A nanobody against an archaeal universal stress protein

Our starting design is a nanobody that sits against helices and a neighbouring loop of a universal stress protein from Archaea. Structures and outcomes alike come from computation, with nothing measured by experiment.

The target sequence: MQSYISDLMYKRILVAMDSSDLAKKALSKAINLAKLTNSEIYVVNVIKKENPHTTAQAEEIMSDAKEYAEAQGMGVETFIKTGESPDEIVFLAMDKKVDLIVLGSRGETGVRRILIGSTAQEVIRFARCSVLVVK

The starting nanobody: DVQLVESGGGLVQAGGSLGLSCAASGTIYDDAFMGWYRQAPGKQREMVATSLSPDRTLYADSAKGRFTISRDNAKNTVYLQMNSLKPEDTAVYYCNYSYLSGSGEVDDYWGQGTQVTVSS

Predicted structure:
């Protein structure tokens, strides 16, 4: 039974991270899932305009993600990319043959709090694998 | 049931330019990804540029600012304009057609490849 479940589950998970609480929740959910399926975890932060400040922020986000995962008994591989967030996320997912992308949603626009932010919408549109949006 | 024919490869001096084309035939969908991968001797095949749709493209970091992918759905053809070529760009370039089925499986089709050689 365990081998059947393992064959049906994700093997390579990509988490898109910024400093938001939703991104941290997304990482937590991905780690919990990866423990069940013995999955590899990749973590990406995308910088729109590269400079010393944005680079330092990205390095801190990746360091915090690594520390959090290690405290849970999991290793992660981290990536810092420069460009448009949905494009870089989809590219990395294709390049690493990721079978699940995990990211937080943006549920704050207007009077409705269930709206999905533009990055999540575009990742869902163009991803060639499953996408888990964490609310 | 998709066949791909690349053309446009060749020998060029560093700093030069070269245009590649790939004509697709068979069962063609407008929302399929069409793109270019390359493989240098002793290295794994890597993505260079991919057209996700007529107006959305992705580029590898190594291609940004130098290569331009374009797509003509009426001709089922994808193009790669390569400028400011470097010896590191020497590789066999493969056209890729990639379609995500309703069941979630990815169907990949590949051309036979065209050699690009950039002399120093």

Numbering runs sequentially along each chain and follows no antibody scheme. The binder's framework residues M47 and A60, with L52 and L58 of CDR2, cover a hydrophobic patch formed by the target's V90, F91, M94 and F126. Around it, the binder's R56, D61 and K64 form salt bridges, while CDR1 and CDR3 meet the target's R128. Each candidate is built on, and compared with, the best design so far, which we call the template.

1. We begin with L58F. The binder's L58 rests against the target's D87, V90 and F91. Predicted binding is much weaker, and the template stays. No reliable pose emerges, so we have no new contacts to inspect. A rigid aromatic ring may simply not fit the space that leucine fills.

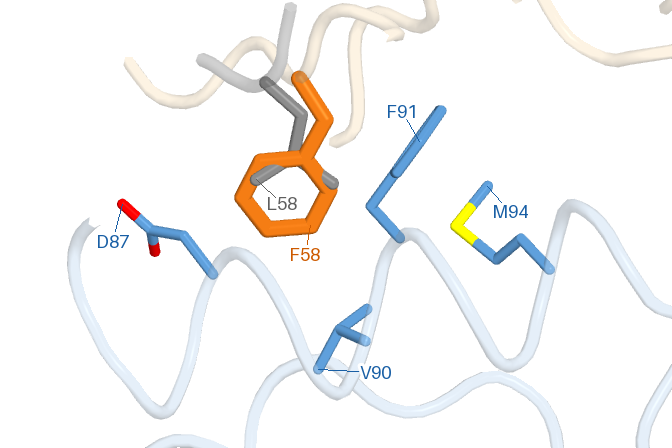
L58F beside the target's D87, V90, F91 and M94, with the old side chain gray, the new one orange and target residues blue. The close-ups each come from a single predicted structure, whose polar contacts are dashed; a bond that most other predictions lack is treated as absent in the text.

2. This candidate pairs L58R with L100R, replacing the leucine on the hydrophobic patch and a CDR3 leucine that leans on the target's R128. The result is far weaker predicted binding, with no dependable pose. Either substitution could be costly: one puts a charge on a nonpolar surface, and the other sets arginine against arginine.

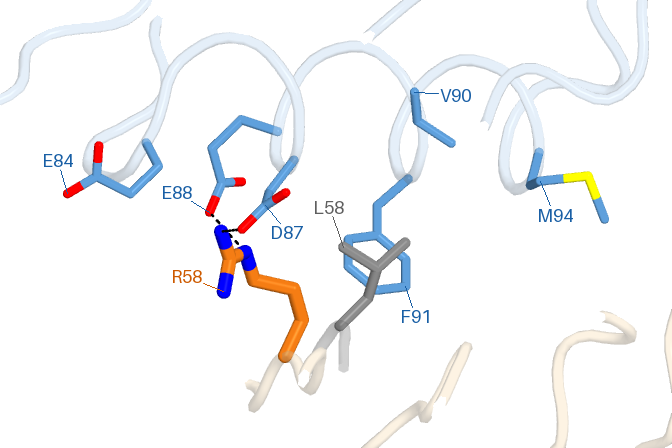
L58R with the target's D87, E88, V90, F91 and M94.

3. Next come R56L and Y59I, both in CDR2. R56 forms salt bridges to the target's D87 and E122 and lies against F126, whereas Y59 only grazes F91. Predicted binding weakens sharply, and the complex cannot be placed with confidence. Losing the salt bridges is the likelier cause, though the pair does not isolate it.

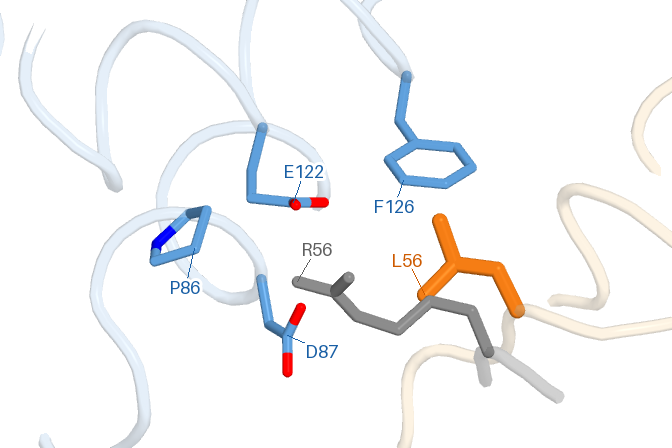
R56L among the target's P86, D87, E122 and F126.

4. Now take S98T in CDR3, where serine has a backbone hydrogen bond with the target's R128. Predicted binding is much weaker, again without a trustworthy pose. Threonine could in principle make the same bond, so the contacts do not explain this. Perhaps a branch so near the backbone disturbs the local fit.

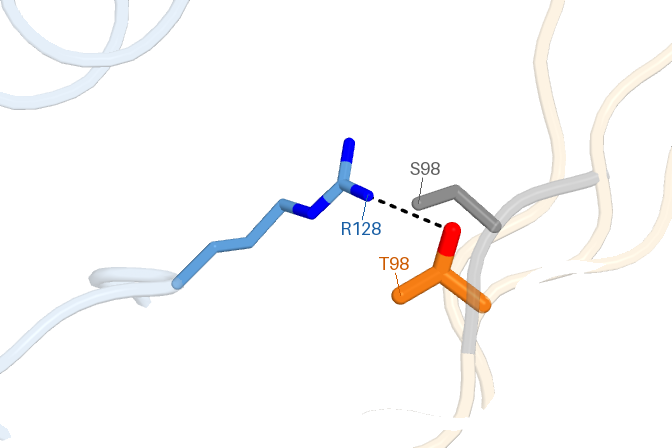
S98T next to the target's R128.

5. Here L58R is made alone, removing the leucine that touches the target's D87, V90 and F91. Once more, predicted binding is far weaker and no convincing pose appears. This substitution is therefore enough to account for candidate 2, leaving the effect of L100R unknown. Even with D87 nearby, the site seems poorly suited to a long, charged side chain.

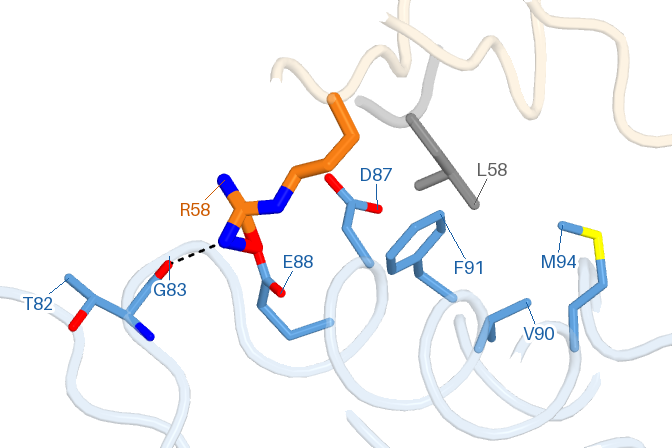
L58R with nearby target residues, including D87, V90, F91 and M94.

6. We move to CDR1 with F33N. The phenylalanine lies against the target's M94, F126 and R128. Predicted binding is about the same, so we keep the template. Asparagine gives up the packing and hydrogen-bonds to R128, a polar contact that may offset the loss.

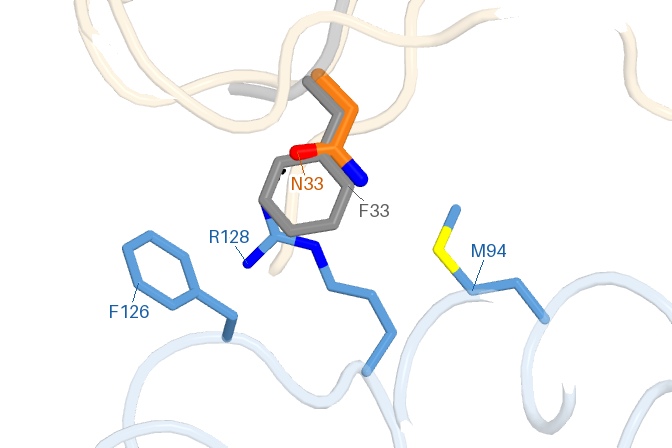
F33N facing the target's M94, F126 and R128.

7. L52I and R56T change two binder residues that touch the target's F126, with R56 also bridging to D87 and E122. For this pair, predicted binding is much weaker and the pose is uncertain. Isoleucine may fit differently, but as in candidate 3, we suspect the loss of arginine's charge and reach.

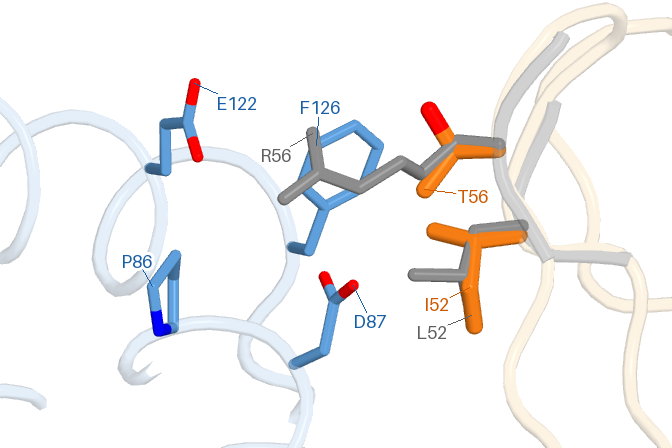
R56T and L52I, laid onto the template's pose, near the target's P86, D87, E122 and F126.

8. Consider Y59F together with Y99Q. These binder tyrosines just brush the target's F91 and R128, respectively. Predicted binding hardly changes, and neither substitution is kept. The new residues are equally peripheral, which probably explains the tolerance, and added packing between the binder's V106 and the target's R128 brings no evident benefit.

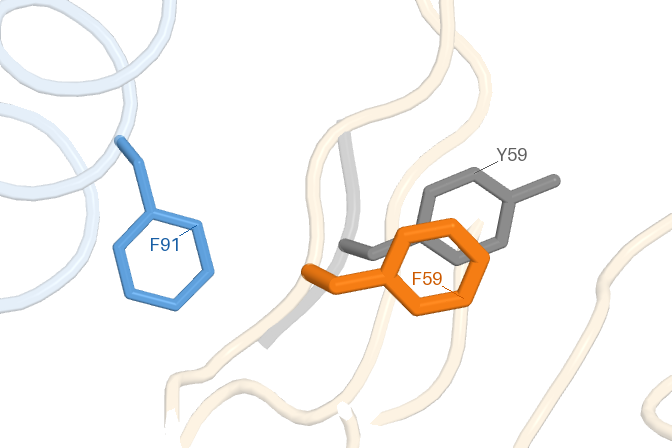
Y59F near the target's F91.

9. With S98D, we revisit the serine whose backbone bonds to the target's R128. Predicted binding holds level, and serine stays. Aspartate preserves the backbone bond and adds a salt bridge to R128, whose value may be cancelled by the cost of shedding water. Since aspartate is larger than threonine, shape seems a better explanation for candidate 4 than size.

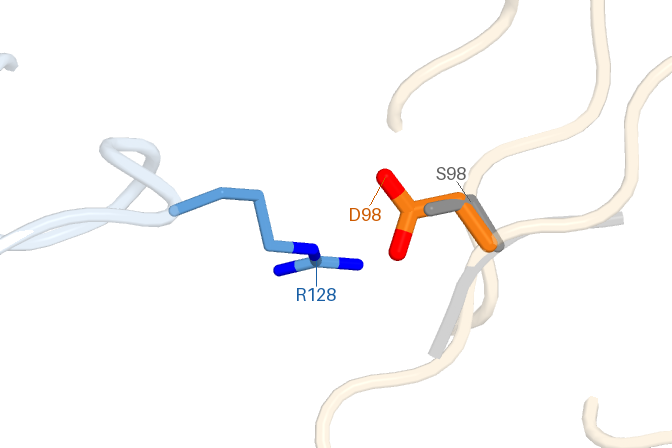
S98D beside the target's R128.

10. F33H puts a polar ring in place of the phenylalanine on the target's M94, F126 and R128. There is little change in predicted binding, and the template stands. Histidine packs against R128 and hydrogen-bonds to it, and the binder's D31 gains a backbone hydrogen bond with it too. These contacts appear to balance the packing lost at M94 and F126.

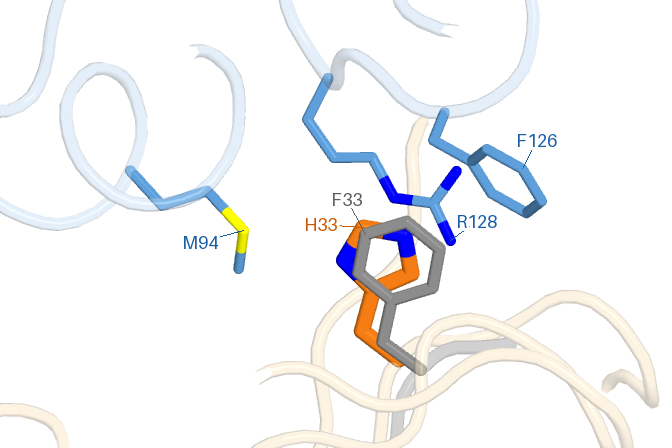
F33H with the target's M94, F126 and R128.

11. Now L100E, at the CDR3 leucine that leans on the target's R128. Predicted binding is stronger, and this candidate becomes the template. Glutamate retains the packing and adds a salt bridge. The likely advantage is that its carbon chain can lie along the arginine while its tip meets the positive charge.

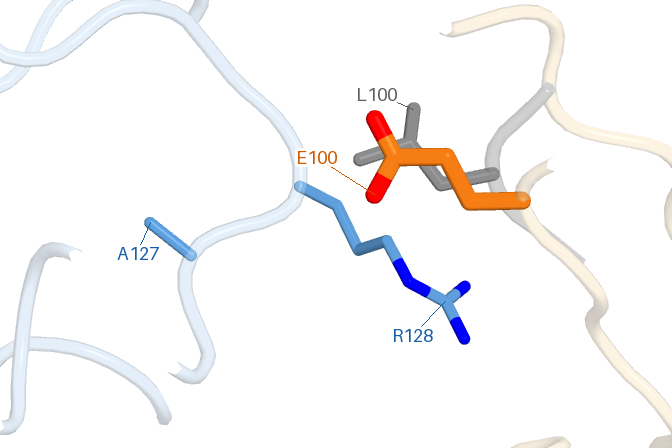
L100E near the target's A127 and R128.

12. This candidate combines Y59P and V106I, at binder positions in only glancing contact with the target's F91 and R128, respectively. Predicted binding is far weaker, so both are dropped. I106 now packs against R128 and the binder's T50 against F91, but L58 loses the target's V90. Proline may distort the backbone beside L58, although we cannot separate the two substitutions.

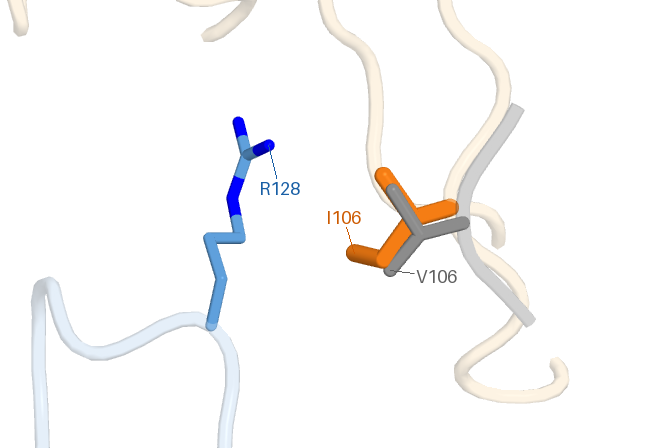
V106I next to the target's R128.

13. Next we have F33Y with S53T. In the current template, F33 touches the target's M94 and R128, while S53 has no consistent target contact. The pair gives stronger predicted binding and joins E100 in the new template. Tyrosine keeps the packing and hydrogen-bonds to the backbone of the target's F126, which T53 only skims. The binder's M47 also gains a backbone hydrogen bond with the target's D95, and V106 settles against R128. The tyrosine hydroxyl is a plausible cause, but neither substitution is tested alone.

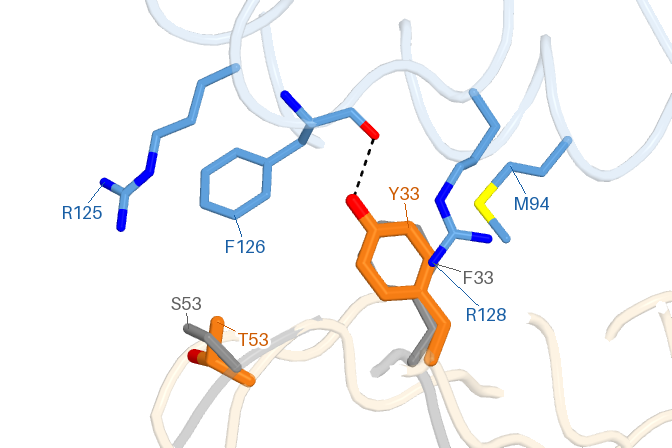
F33Y and S53T with the target's M94, R125, F126 and R128.

14. Y33N and L58G replace the tyrosine that meets the target's M94, F126 and R128 and the leucine on D87, V90 and F91. Predicted binding becomes much weaker, and the template is retained. The nanobody shifts, leaving both new residues scarcely in contact, and its M47 and A60 come off F91. New hydrogen bonds from the framework to the target's K97 and R128 do not compensate. Asparagine was tolerated in candidate 6, on an earlier template, so the gap left by glycine is the stronger suspect.

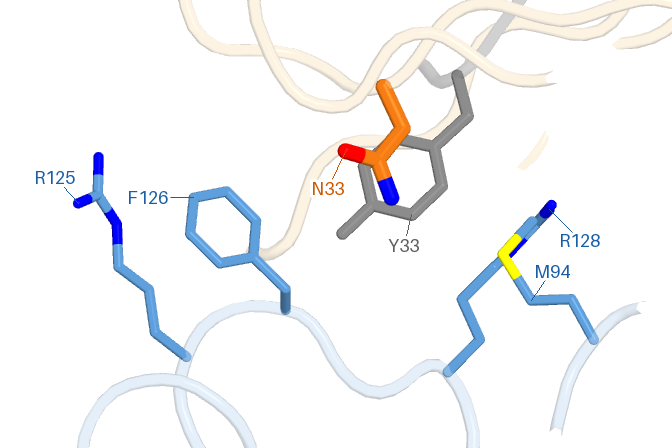
Y33N near the target's M94, R125, F126 and R128.

15. Y33K changes only the tyrosine, which packs against the target's M94 and R128 and bonds to the F126 backbone. Here predicted binding is far weaker, and tyrosine stays. Lysine still touches M94 and R128, but the F126 bond is gone, along with the binder's M47 bond to D95 and its E100 packing on R128. Phenylalanine, asparagine and histidine were all workable without the F126 bond, so a positive charge beside R128 is the likelier problem.

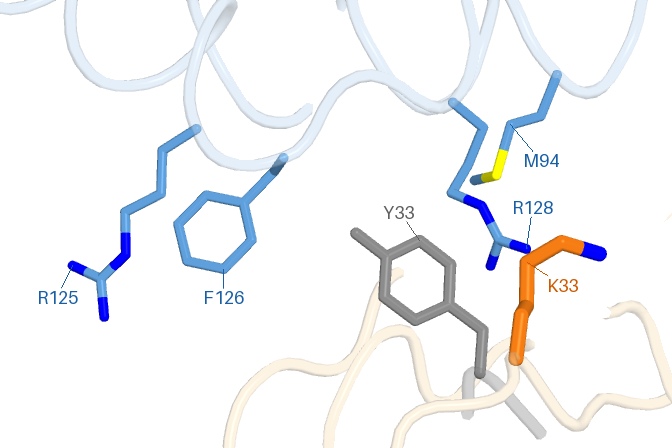
Y33K facing the target's M94, R125, F126 and R128.

16. E100L restores the original leucine in place of the glutamate that packs and forms a salt bridge with the target's R128. Predicted binding is essentially unchanged, and the template keeps glutamate. Leucine holds the packing without the bridge. The benefit seen in candidate 11 thus seems to depend on context, perhaps mattering less once Y33 and T53 are present.

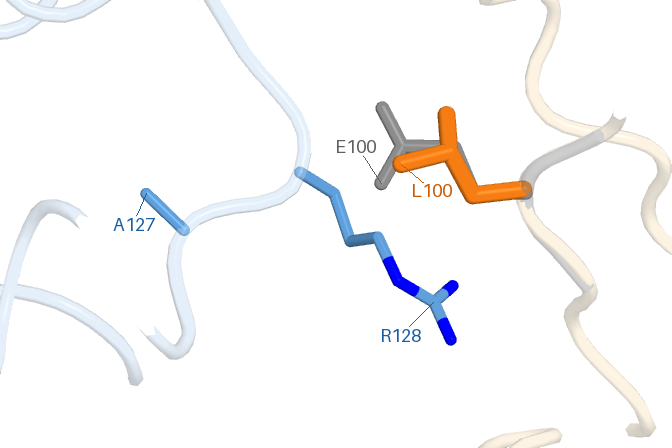
E100L beside the target's A127 and R128.

The best design overall is candidate 13, carrying F33Y, S53T and L100E. Its predicted binding is much stronger than the starting design's, with moderate confidence in the modelled interface.

Its sequence: DVQLVESGGGLVQAGGSLGLSCAASGTIYDDAYMGWYRQAPGKQREMVATSLTPDRTLYADSAKGRFTISRDNAKNTVYLQMNSLKPEDTAVYYCNYSYESGSGEVDDYWGQGTQVTVSS

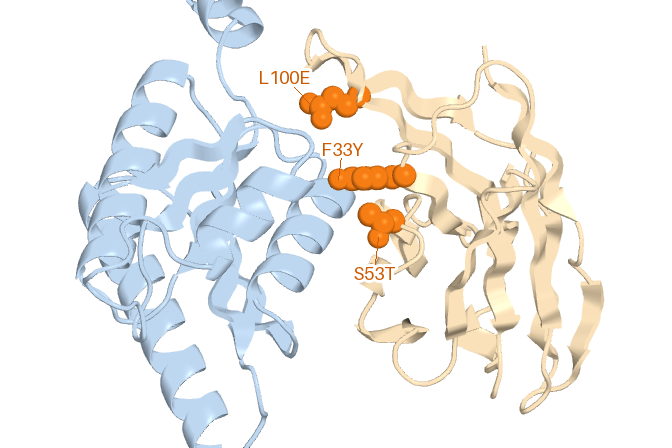
The final complex, with the target pale blue, the binder pale orange and the side chains that differ from the start as orange spheres.

So what does this target want? The predictions favor keeping its hydrophobic patch covered, with leucine at binder position 58 and with M47, L52 and A60 alongside. Phenylalanine and arginine at 58 each fare poorly, as does the pair containing glycine. They also favor arginine at binder position 56, reaching the target's D87 and E122, although it is only ever replaced alongside another residue. The binder's D61 and K64 keep their salt bridges to the target's K81 and E88, but go untested.

Around the target's R128, the predictions favor neutral or acidic partners. Tyrosine at binder position 33, accompanied by T53, offers both packing and a hydrogen bond to the target's backbone. Serine or aspartate suits 98, and glutamate suits 100, though leucine does about as well in the final setting. They argue against lysine at 33 and threonine at 98, and suggest caution with proline at 59. An extra salt bridge or hydrogen bond does not by itself ensure stronger predicted binding.